Researcher: The binder covers a broad, mostly helical surface of CpcE, a subunit of the phycocyanin alpha subunit phycocyanobilin lyase from Cyanophyceae.

The target sequence is: MLPQQLTWEQAIARLQGDDLQDRYYAAWYLGTVRDPRGVEPLLLALQDERDRTALGGYPLRRNAAKALGQIGDARAVPGLIEALTCTDFHVREEAAYALAQLGDKRAVDPLLALLQSREQEQPWEALIEALGQLQATEAEAAIRPFLNHPSERVRSAAAWVLYRFTQAEELTQILVALLAHSNSSLRQAALFDLAESGWVAGAPLLATADVALNLRINALKRLFDVALQLGWVPLAQVTAVILPQLEKLF

The starting binder, a 122-residue nanobody, is: EVQLVESGGGVVQPGRSLRLSCAASGFTISDYIMHWVRQAPGKGLEWIGNIDEGGETIYNPSLKSLVTISRDDSTNTLYLQMNSLRAEDTAIYYCAREQRRRGVFPDILYYWGKGTLVTVSS

This is the structural model for those sequences.
């Protein structure tokens, strides 16, 4: 998707201006083009609550959190941690996803505290995923009850994260069942969650899933990267299992 | 099965208005950020705008005075209202669902409809 072309100076000026639509667009633009010069202005926008909507939302804070995650600069970590306390569910959700993308372990204790909170509905899926990406194995006990959560998306997140922590093969069964789900959105989520689990033996299932070809290719590449990151399986075996599956798709 | 089906395209005269629909099935439309995008002949994709889960809209600044995005949650349908149509508005119009990211898998994924053609011609 091609955004309207802006110079970085124009984007920052719009982000700091008075027109809410310009501010929202500028935050989205800086994230889409991944311009690290936007990090400090976006951190100011991440704290800006002047745009509170009738439903209690903060679209600027939400867009800033998303953009900071897309840019991927660790300077954003402290501000994203503070955004986990926002009253807007979607701001907290985007902050958790952004912290997952950044991979900085400073986020572990704040994310775990939020997962254990009972004050309000939390973005459980995003919190669990972020703790998984951070390899926060101390969160295992807090995550385990979510294997029985009524949301398929939350159960799936819990399954891949707990598989990374424990390597208990039965956890992959939840993901395998969702990969065959009649809802294509759940199949796509399960595809990504299988890749994130590092379950190398699942590679043939990723290759043959009822999901778009480009997503299957990307999931196999991600599984390869995760397996290398985790180091449970020797590189030669990872290659021998995954590479033939990729070759079948080309 | 997730589907997005655009409709309401056709041939219209300059200066007229047109409302496009995007019927969603297999998911609840208000659970996602939904986008309208268009592609004129021989050009790249142009983002029109979106509507978030709470109903807040954001528009391409060059189009915001000409378009309105709305949603009917009871019919699971997204709308694009276009006013004062010009020949340059001739394009295939797509709705797209913003896919939530999992892990470090690609930044923003979209699930696309098949598109509906709007031709603005005298």
């Amino acid at each position: 998707m091609l955004p309207q072309q802006l110079t970085w100076e124009q984007a920052i000026a719009r982000l700091q201006g008075d027109d809410l639509q310009d501010r929202y667009y500028a935050a989205w633009y800086l994230g889409t083009v991944r311009d690290p010069r936007g990090v400090e202005p976006l951190l100011l926008a991440l704290q800006d609550e002047r745009d509170r909507t009738a439903l209690g939302g903060y679209p600027l804070r939400r867009n800033a959190a998303k953009a900071l995650g897309q840019i991927g600069d660790a300077r954003a970590v402290p501000g994203l941690i503070e955004a986990l306390t926002c009253t807007d569910f979607h701001v907290r959700e985007e902050a958790a996803y952004a912290l997952a993308q950044l991979g900085d372990k400073r986020a572990v204790d704040p994310l775990l505290a939020l997962l254990q909170s009972r004050e309000q509905e939390q973005p459980w899926e995003a919190l669990i995923e972020a703790l998984g990406q951070l390899q926060a194995t101390e969160a295992e006990a807090a995550i385990r009850p979510f294997l029985n959560h009524p949301s398929e998306r939350v159960r799936s997140a819990a399954a891949w994260v707990l598989y990374r922590f424990t390597q208990a093969e039965e956890l992959t069964q939840i993901l395998v069942a969702l990969l065959a789900h009649s809802n294509s959105s759940l199949r796509q989520a399960a595809l990504f969650d299988l890749a994130e689990s590092g379950w190398v033996a699942g590679a043939p299932l990723l290759a043959t899933a009822d999901v778009a070809l480009n997503l299957r290719i990307n999931a196999l590449k991600r599984l390869f990267d995760v397996a290398l990151q985790l180091g449970w399986v020797p590189l030669a075996q990872v290659t021998a299992v995954i590479l033939p599956q990729l070759e079948k798709l080309f | 099965e997730v589907q997005l089906v655009e409709s309401g395209g056709g041939v219209v005269q300059p200066g007229r208005s047109l409302r496009l629909s995007c019927a969603a099935s297999g998911f609840t439309i208000s659970d996602y950020i939904m986008h309208w995008v268009r592609q004129a002949p021989g050009k790249g994709l142009e983002w029109i705008g979106n509507i978030d889960e709470g109903g807040e809209t954001i528009y391409n600044p060059s189009l915001k005075s000409l378009v309105t995005i709305s949603r009917d949650d009871s019919t699971n349908t997204l709308y694009l209202q276009m006013n004062s149509l010009r020949a340059e508005d001739t394009a295939i119009y797509y709705c797209a669902r913003e896919q939530r990211r999992r892990g470090v898998f690609p930044d923003i994924l979209y699930y696309w409809g098949k598109g509906t053609l709007v031709t603005v011609s005298s």

How do they meet?

Modeller: The structures and binding outcomes here all come from computation, not measurement. Numbering runs sequentially along each chain, without an antibody scheme. The binder's framework rests against target M1, Y25 and W28, its CDR2 reaches target Q21, R62 and H90, and its CDR3 lies across a patchwork of acidic, basic and aromatic side chains. Each step is compared with the parent, the best design so far.

Researcher: What do D31->E and D107->G do together?

Modeller: Predicted affinity falls. In CDR1, D31 has no consistent partner, while D107 in CDR3 forms a salt bridge with target R34. The variant cannot be placed reliably on the target, so contacts do not tell us which substitution is responsible.

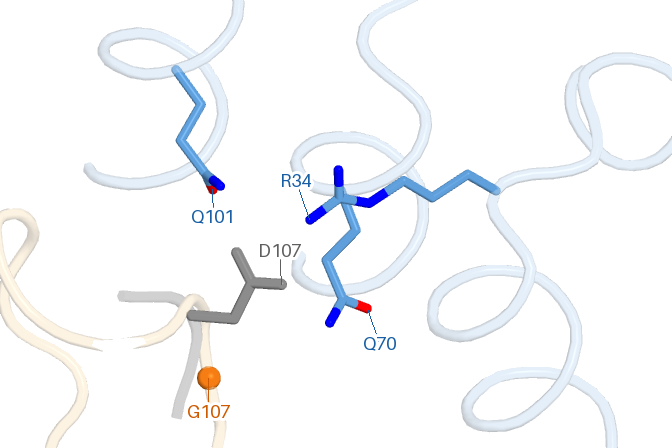
D107->G is shown near target R34, Q70 and Q101, with the old side chain gray, the new one orange and target residues blue. Dashes in these pictures mark polar contacts in a single prediction; the discussion ignores those that don't recur across predictions.

Researcher: And D107->T alone?

Modeller: It is predicted to bind more tightly and becomes the parent. Threonine gives up the bridge to target R34 without finding a steady partner, and binder Y32 loses its hydrogen bond to target S185. However, binder R100 gains a salt bridge to target E94, while binder R101 and R102 settle against target F192 and A157, respectively. A small, neutral side chain may free the loop to sit better.

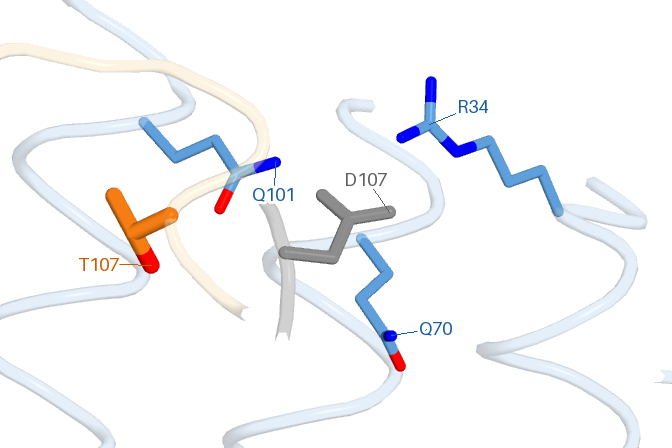
D107->T is shown with target R34, Q70 and Q101.

Researcher: What about Y59->G, Q99->D and R101->N?

Modeller: That variant is far inferior by the score. In CDR2, Y59 lies against target Q21 and hydrogen-bonds to it through the backbone, whereas glycine only grazes it. In CDR3, N101 loses arginine's contact with target F192, and position 99 brushes target Q188 either way. Binder R102 also leaves target A157 and W160. The blame cannot be assigned to one substitution.

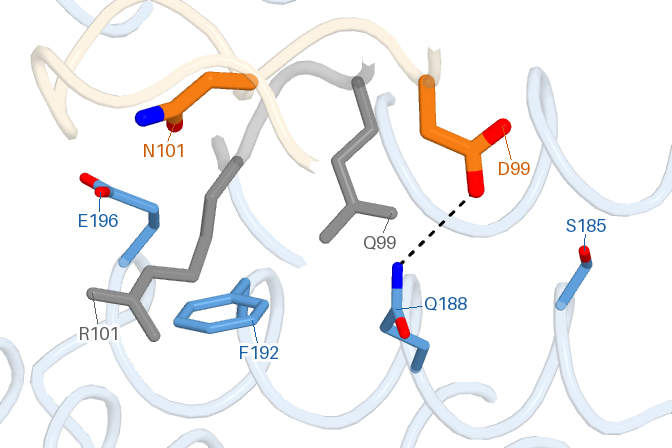
R101->N and Q99->D appear beside target S185, Q188, F192 and E196.

Researcher: How does R102->L fare?

Modeller: It is a poorer predicted binder. This CDR3 arginine forms salt bridges with target E125, E129 and D193, hydrogen-bonds to target S156, and rests on target A157 and W160. Leucine lies against target Q188 and F192 instead, and binder R101 loses its contact with the latter. Hydrophobic packing apparently cannot replace a positive charge reaching into an acidic pocket.

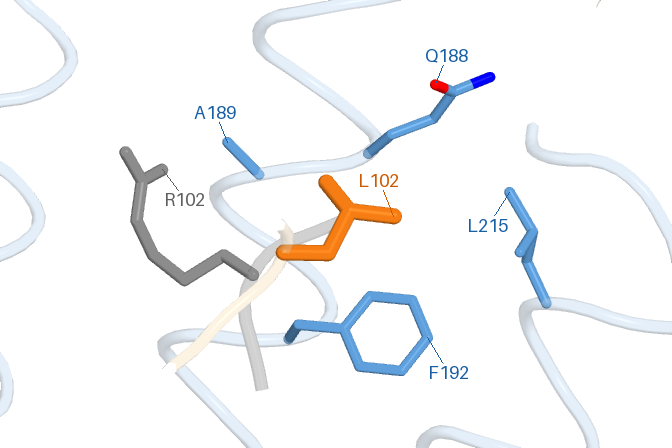
R102->L is shown near target Q188 and F192, with the old binder overlaid on the new pose.

Researcher: What follows from E53->Q, R102->Y and V104->R?

Modeller: Predicted affinity falls sharply. In CDR2, neutral Q53 loses the salt bridge to target R62 and most of the contact with target H90. In CDR3, Y102 hydrogen-bonds to target E129 but cannot make arginine's salt bridges, and R104 gives up valine's packing against target E196. Any of these losses could contribute.

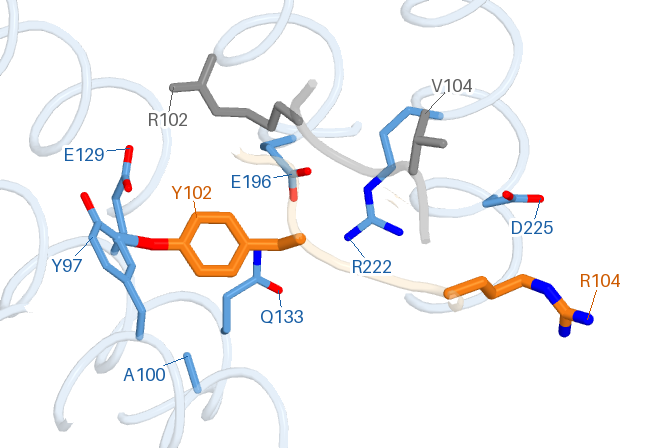
R102->Y and V104->R are shown near target E129 and E196, with the old binder overlaid on the new pose.

Researcher: What does G103->A do?

Modeller: It is predicted to bind more weakly. Glycine in this CDR3 position only skims the target, while alanine presses against target A100. Although some contacts form nearby, binder R100 loses target E94 and Y97 and ends up close to the like-charged target R153. Binder R101 takes over the bridge to target E94. The extra methyl group seems to push the loop into a less favorable arrangement.

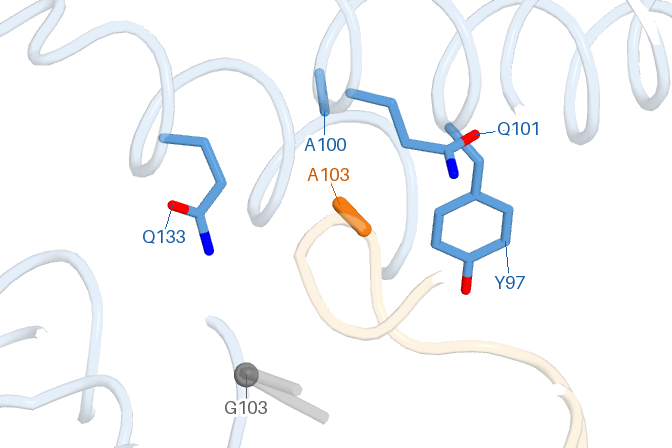
G103->A is shown near target Y97, A100 and Q101, with the old binder overlaid on the new pose.

Researcher: And Y59->N with R102->K?

Modeller: This is expected to be a much weaker binder. Lysine keeps the bridges to target E125, E129 and D193, but lacks arginine's contacts with target S156, A157 and W160. Binder N59 loses the backbone hydrogen bond to target Q21, and the framework loses contact with target R14 and W28. Charge alone may not satisfy the pocket, though this step does not isolate the lysine.

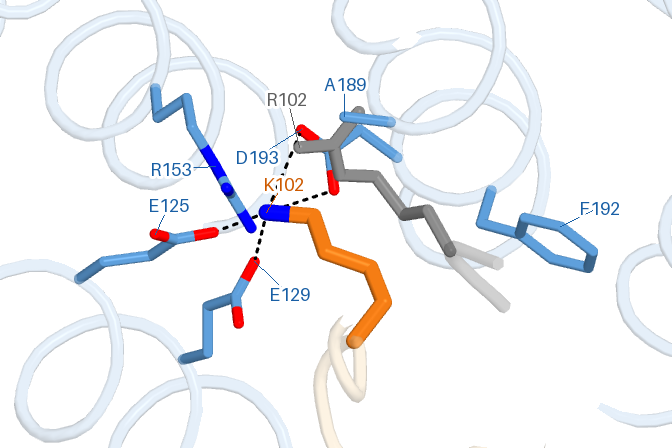
R102->K is shown among target E125, E129 and D193, with the old binder overlaid on the new pose.

Researcher: What happens with F27->L, R100->W and F105->S?

Modeller: The result is a far poorer predicted binder. In the parent, F27 in CDR1 and F105 in CDR3 make only glancing contacts, while R100 pairs with target E94 and lies against target Y97. Losing that arginine is a plausible cause, but the variant has no dependable modelled placement to confirm it.

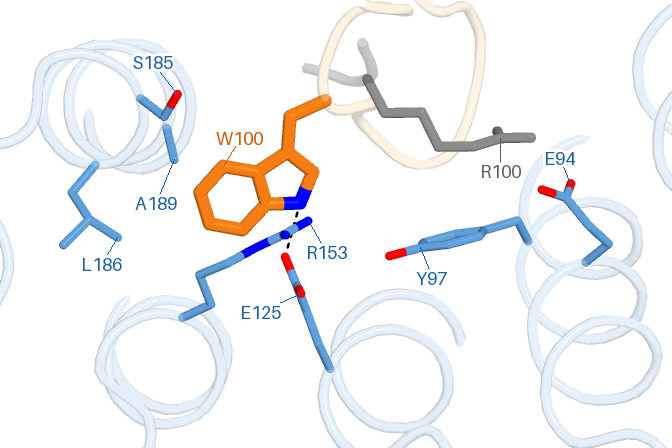
R100->W appears with target E94, Y97 and R153.

Researcher: What about R100->E by itself?

Modeller: Predicted affinity drops steeply. The new contacts are uncertain, but the substitution reverses the charge that faces target E94 in the parent. Replacing attraction with repulsion is the likely explanation.

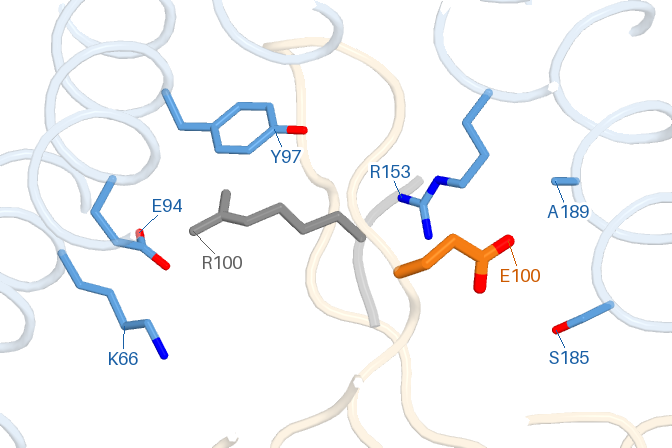
R100->E is shown near target E94 and Y97, with the variant overlaid on the parent's pose.

Researcher: And Q99->Y?

Modeller: It is predicted to bind much more weakly. This CDR3 glutamine hardly reaches target Q188, and the tyrosine variant has no trustworthy bound arrangement, so contacts do not explain the result. Perhaps the loop cannot accommodate a bulky ring here.

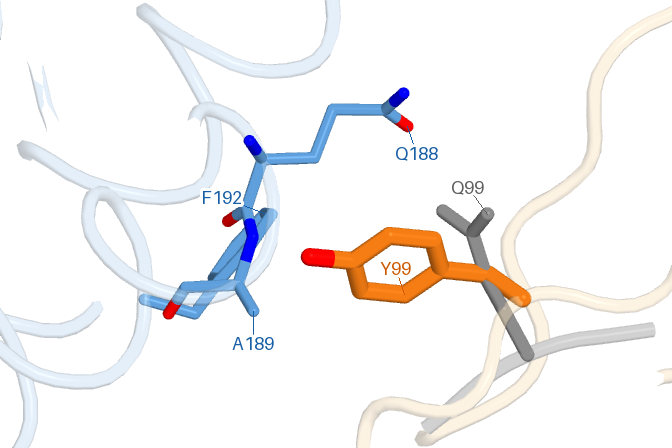
Q99->Y is shown beside target Q188, A189 and F192.

Researcher: How do E56->T, R101->P and F105->Y fare?

Modeller: Predicted affinity rises, and all three pass into the new parent. In CDR2, T56 keeps contact with target P59 and trades target T53 for Y24. In CDR3, Y105 rests against target Q101, which phenylalanine only brushes. Binder P101 gives up target F192 and just reaches target E129. Closer packing at 56 and 105 may outweigh that loss, or proline may stiffen the loop usefully; the gain belongs to the set.

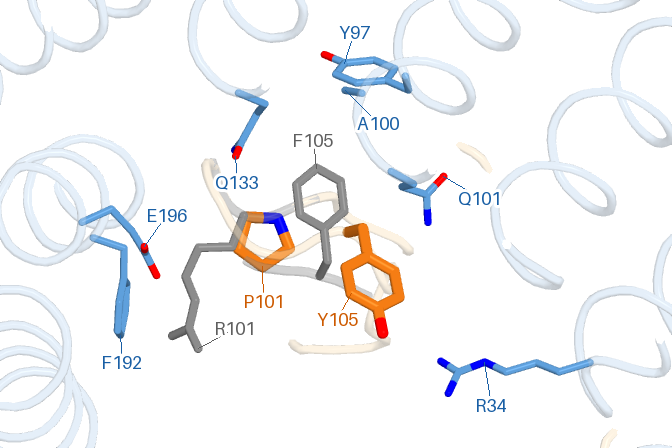
F105->Y and R101->P appear with target Q101, Q133 and F192.

Researcher: What do R100->D and Y110->F give?

Modeller: A design far inferior by the score. Binder D100 finds a salt bridge with target R153 but abandons target E94 and Y97. In CDR3, F110 touches target M1, whereas tyrosine lies against target Q188 and L215. Binder R102 also loses target S156, A157 and W160. The new bridge and the contacts gained at binder G103 and Y105 apparently do not make up for this.

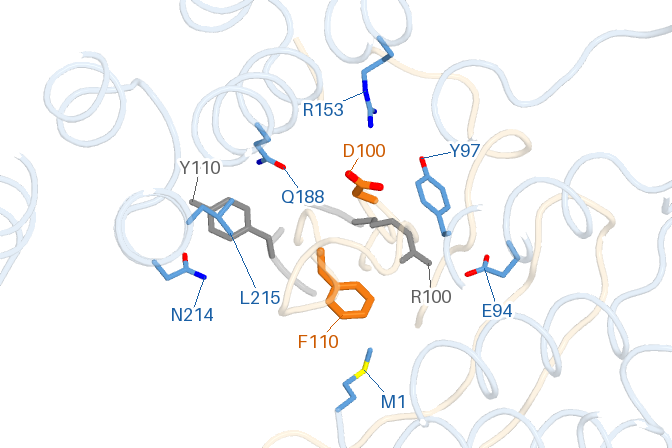
R100->D and Y110->F are shown with target M1, E94, Y97, R153, Q188 and L215.

Researcher: What about E53->D?

Modeller: It is expected to be a weaker binder. Aspartate preserves the salt bridge to target R62 but loses the packing against target H90. Even with new hydrogen bonds from CDR3, glutamate's extra methylene seems to matter, perhaps because it lets one side chain reach both partners.

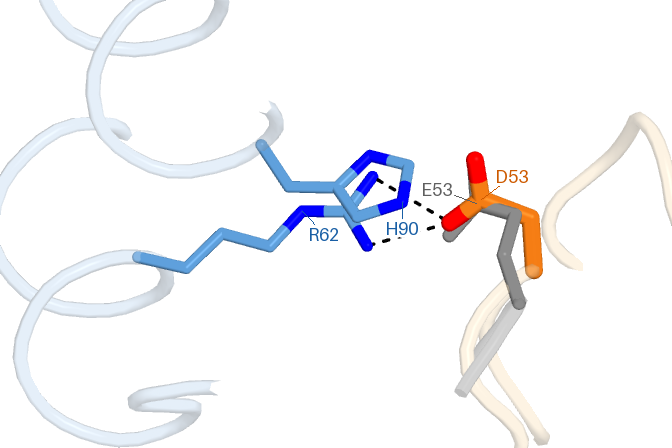
E53->D is shown with target R62 and H90.

Researcher: And E98->Y, G103->S and Y110->T?

Modeller: Predicted affinity falls with these CDR3 substitutions. Y98 cannot keep glutamate's salt bridge to target K66, and the smaller T110 loses target Q188 and L215. Binder S103 retains the backbone hydrogen bond to target E129 and adds one from its side chain, yet neighboring R102 loses target S156, A157 and W160. The losses probably outweigh the added bond, though their shares are unknown.

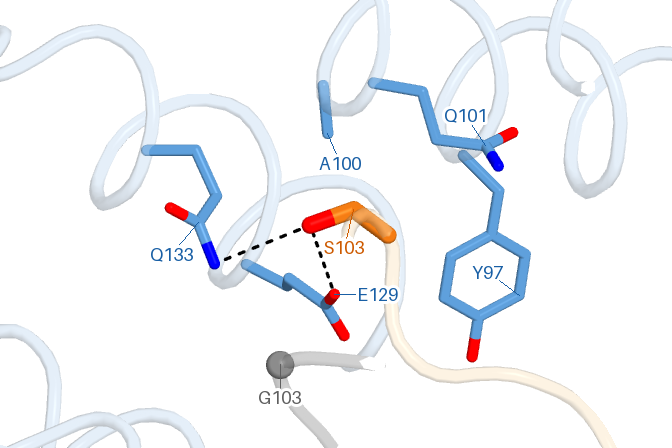
G103->S is shown near target E129 and Q133, with the old binder overlaid on the new pose.

Researcher: What does T107->S do?

Modeller: Predicted affinity is essentially unchanged, and the parent keeps threonine. Both residues merely graze target K66, suggesting that threonine's methyl group contributes little.

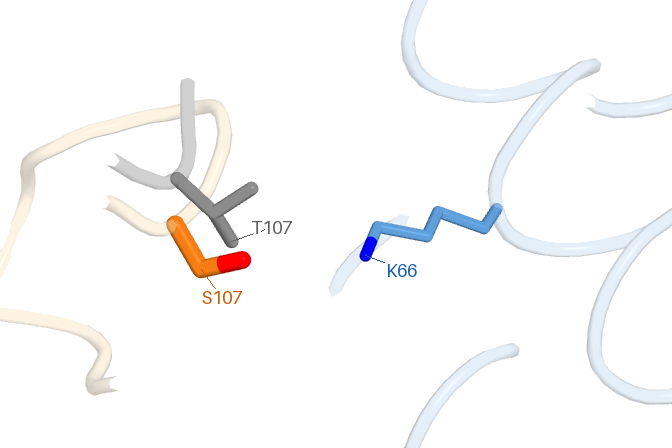
T107->S appears beside target K66.

Researcher: How does R102->Q compare?

Modeller: It is inferior by the score. Glutamine hydrogen-bonds to target E129 and touches target F192 and E196, but the salt bridges vanish, along with the contacts to target S156, A157 and W160. The acidic pocket seems to favor a positive side chain, even with target R153 close by.

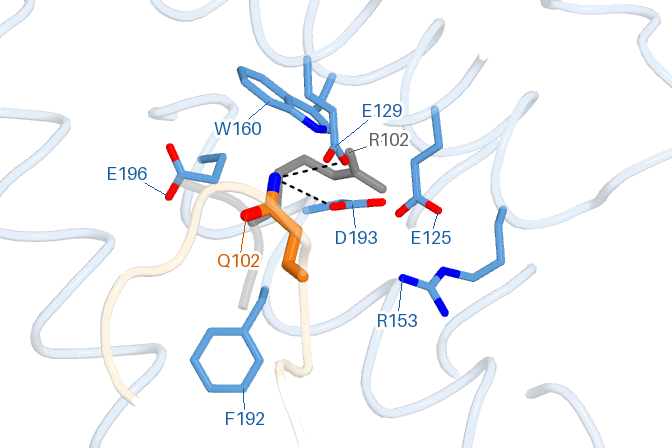
R102->Q is shown among target E125, E129, W160, F192 and D193.

Researcher: And T57->Q with P101->R?

Modeller: The pair is predicted to bind more tightly and is carried forward. In CDR2, Q57 keeps the backbone hydrogen bond to target Q21 but loses threonine's side-chain bond. The restored R101 lies against target F192, where proline offers only a faint contact with target E129. That packing may explain the gain, but neither substitution is tested alone.

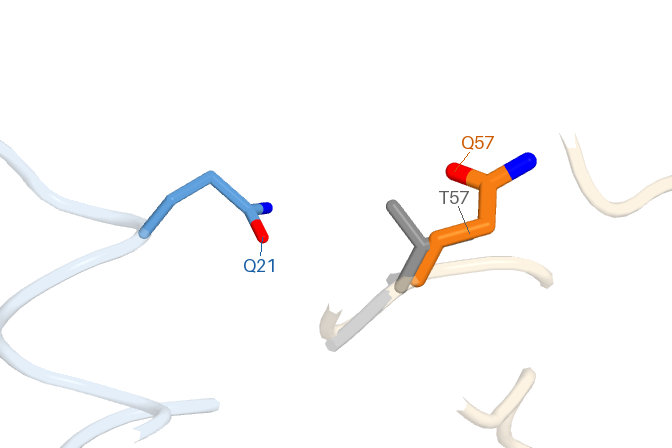
T57->Q is shown beside target Q21.

Researcher: Which design is best overall?

Modeller: The one from that step, which differs from the start by E56->T, T57->Q, F105->Y and D107->T. It is a far better predicted binder than the start, with a confidently modelled interface.

Its sequence is: EVQLVESGGGVVQPGRSLRLSCAASGFTISDYIMHWVRQAPGKGLEWIGNIDEGGTQIYNPSLKSLVTISRDDSTNTLYLQMNSLRAEDTAIYYCAREQRRRGVYPTILYYWGKGTLVTVSS

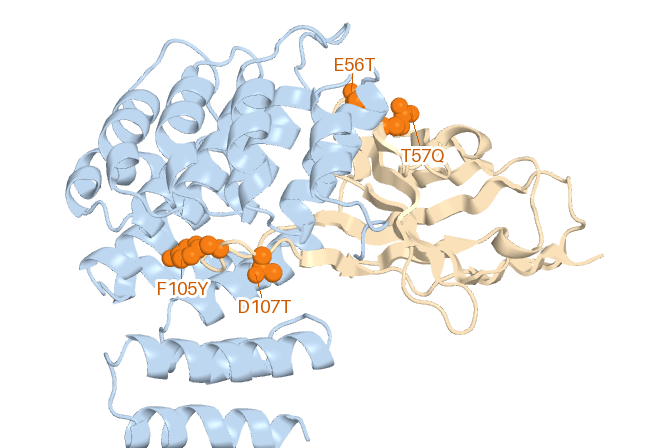
The whole final complex shows the target in pale blue and the binder in pale orange, with side chains that differ from the start as orange spheres.

Researcher: What does this target want from a binder?

Modeller: The predictions most clearly favor two CDR3 arginines: R100 against target E94 and Y97, and R102 in the pocket of target E125, E129, D193 and W160. They also favor glutamate at binder 53, spanning target R62 and H90, glycine at 103, and threonine or serine at 107.

With support only from combined substitutions, they favor binder E98 facing target K66, R101 on target F192, Y105 against target Q101 and Q133, T56 on target Y24 and P59, and Y59 on target Q21. The framework completes the interface at target M1, D19, D22 and Y25.

The predictions argue against an acid at binder 100, a neutral residue at 102, tyrosine at 99, a shorter acid at 53, and added bulk at 103. A new contact seems to be worth little here if it unseats R100 or R102.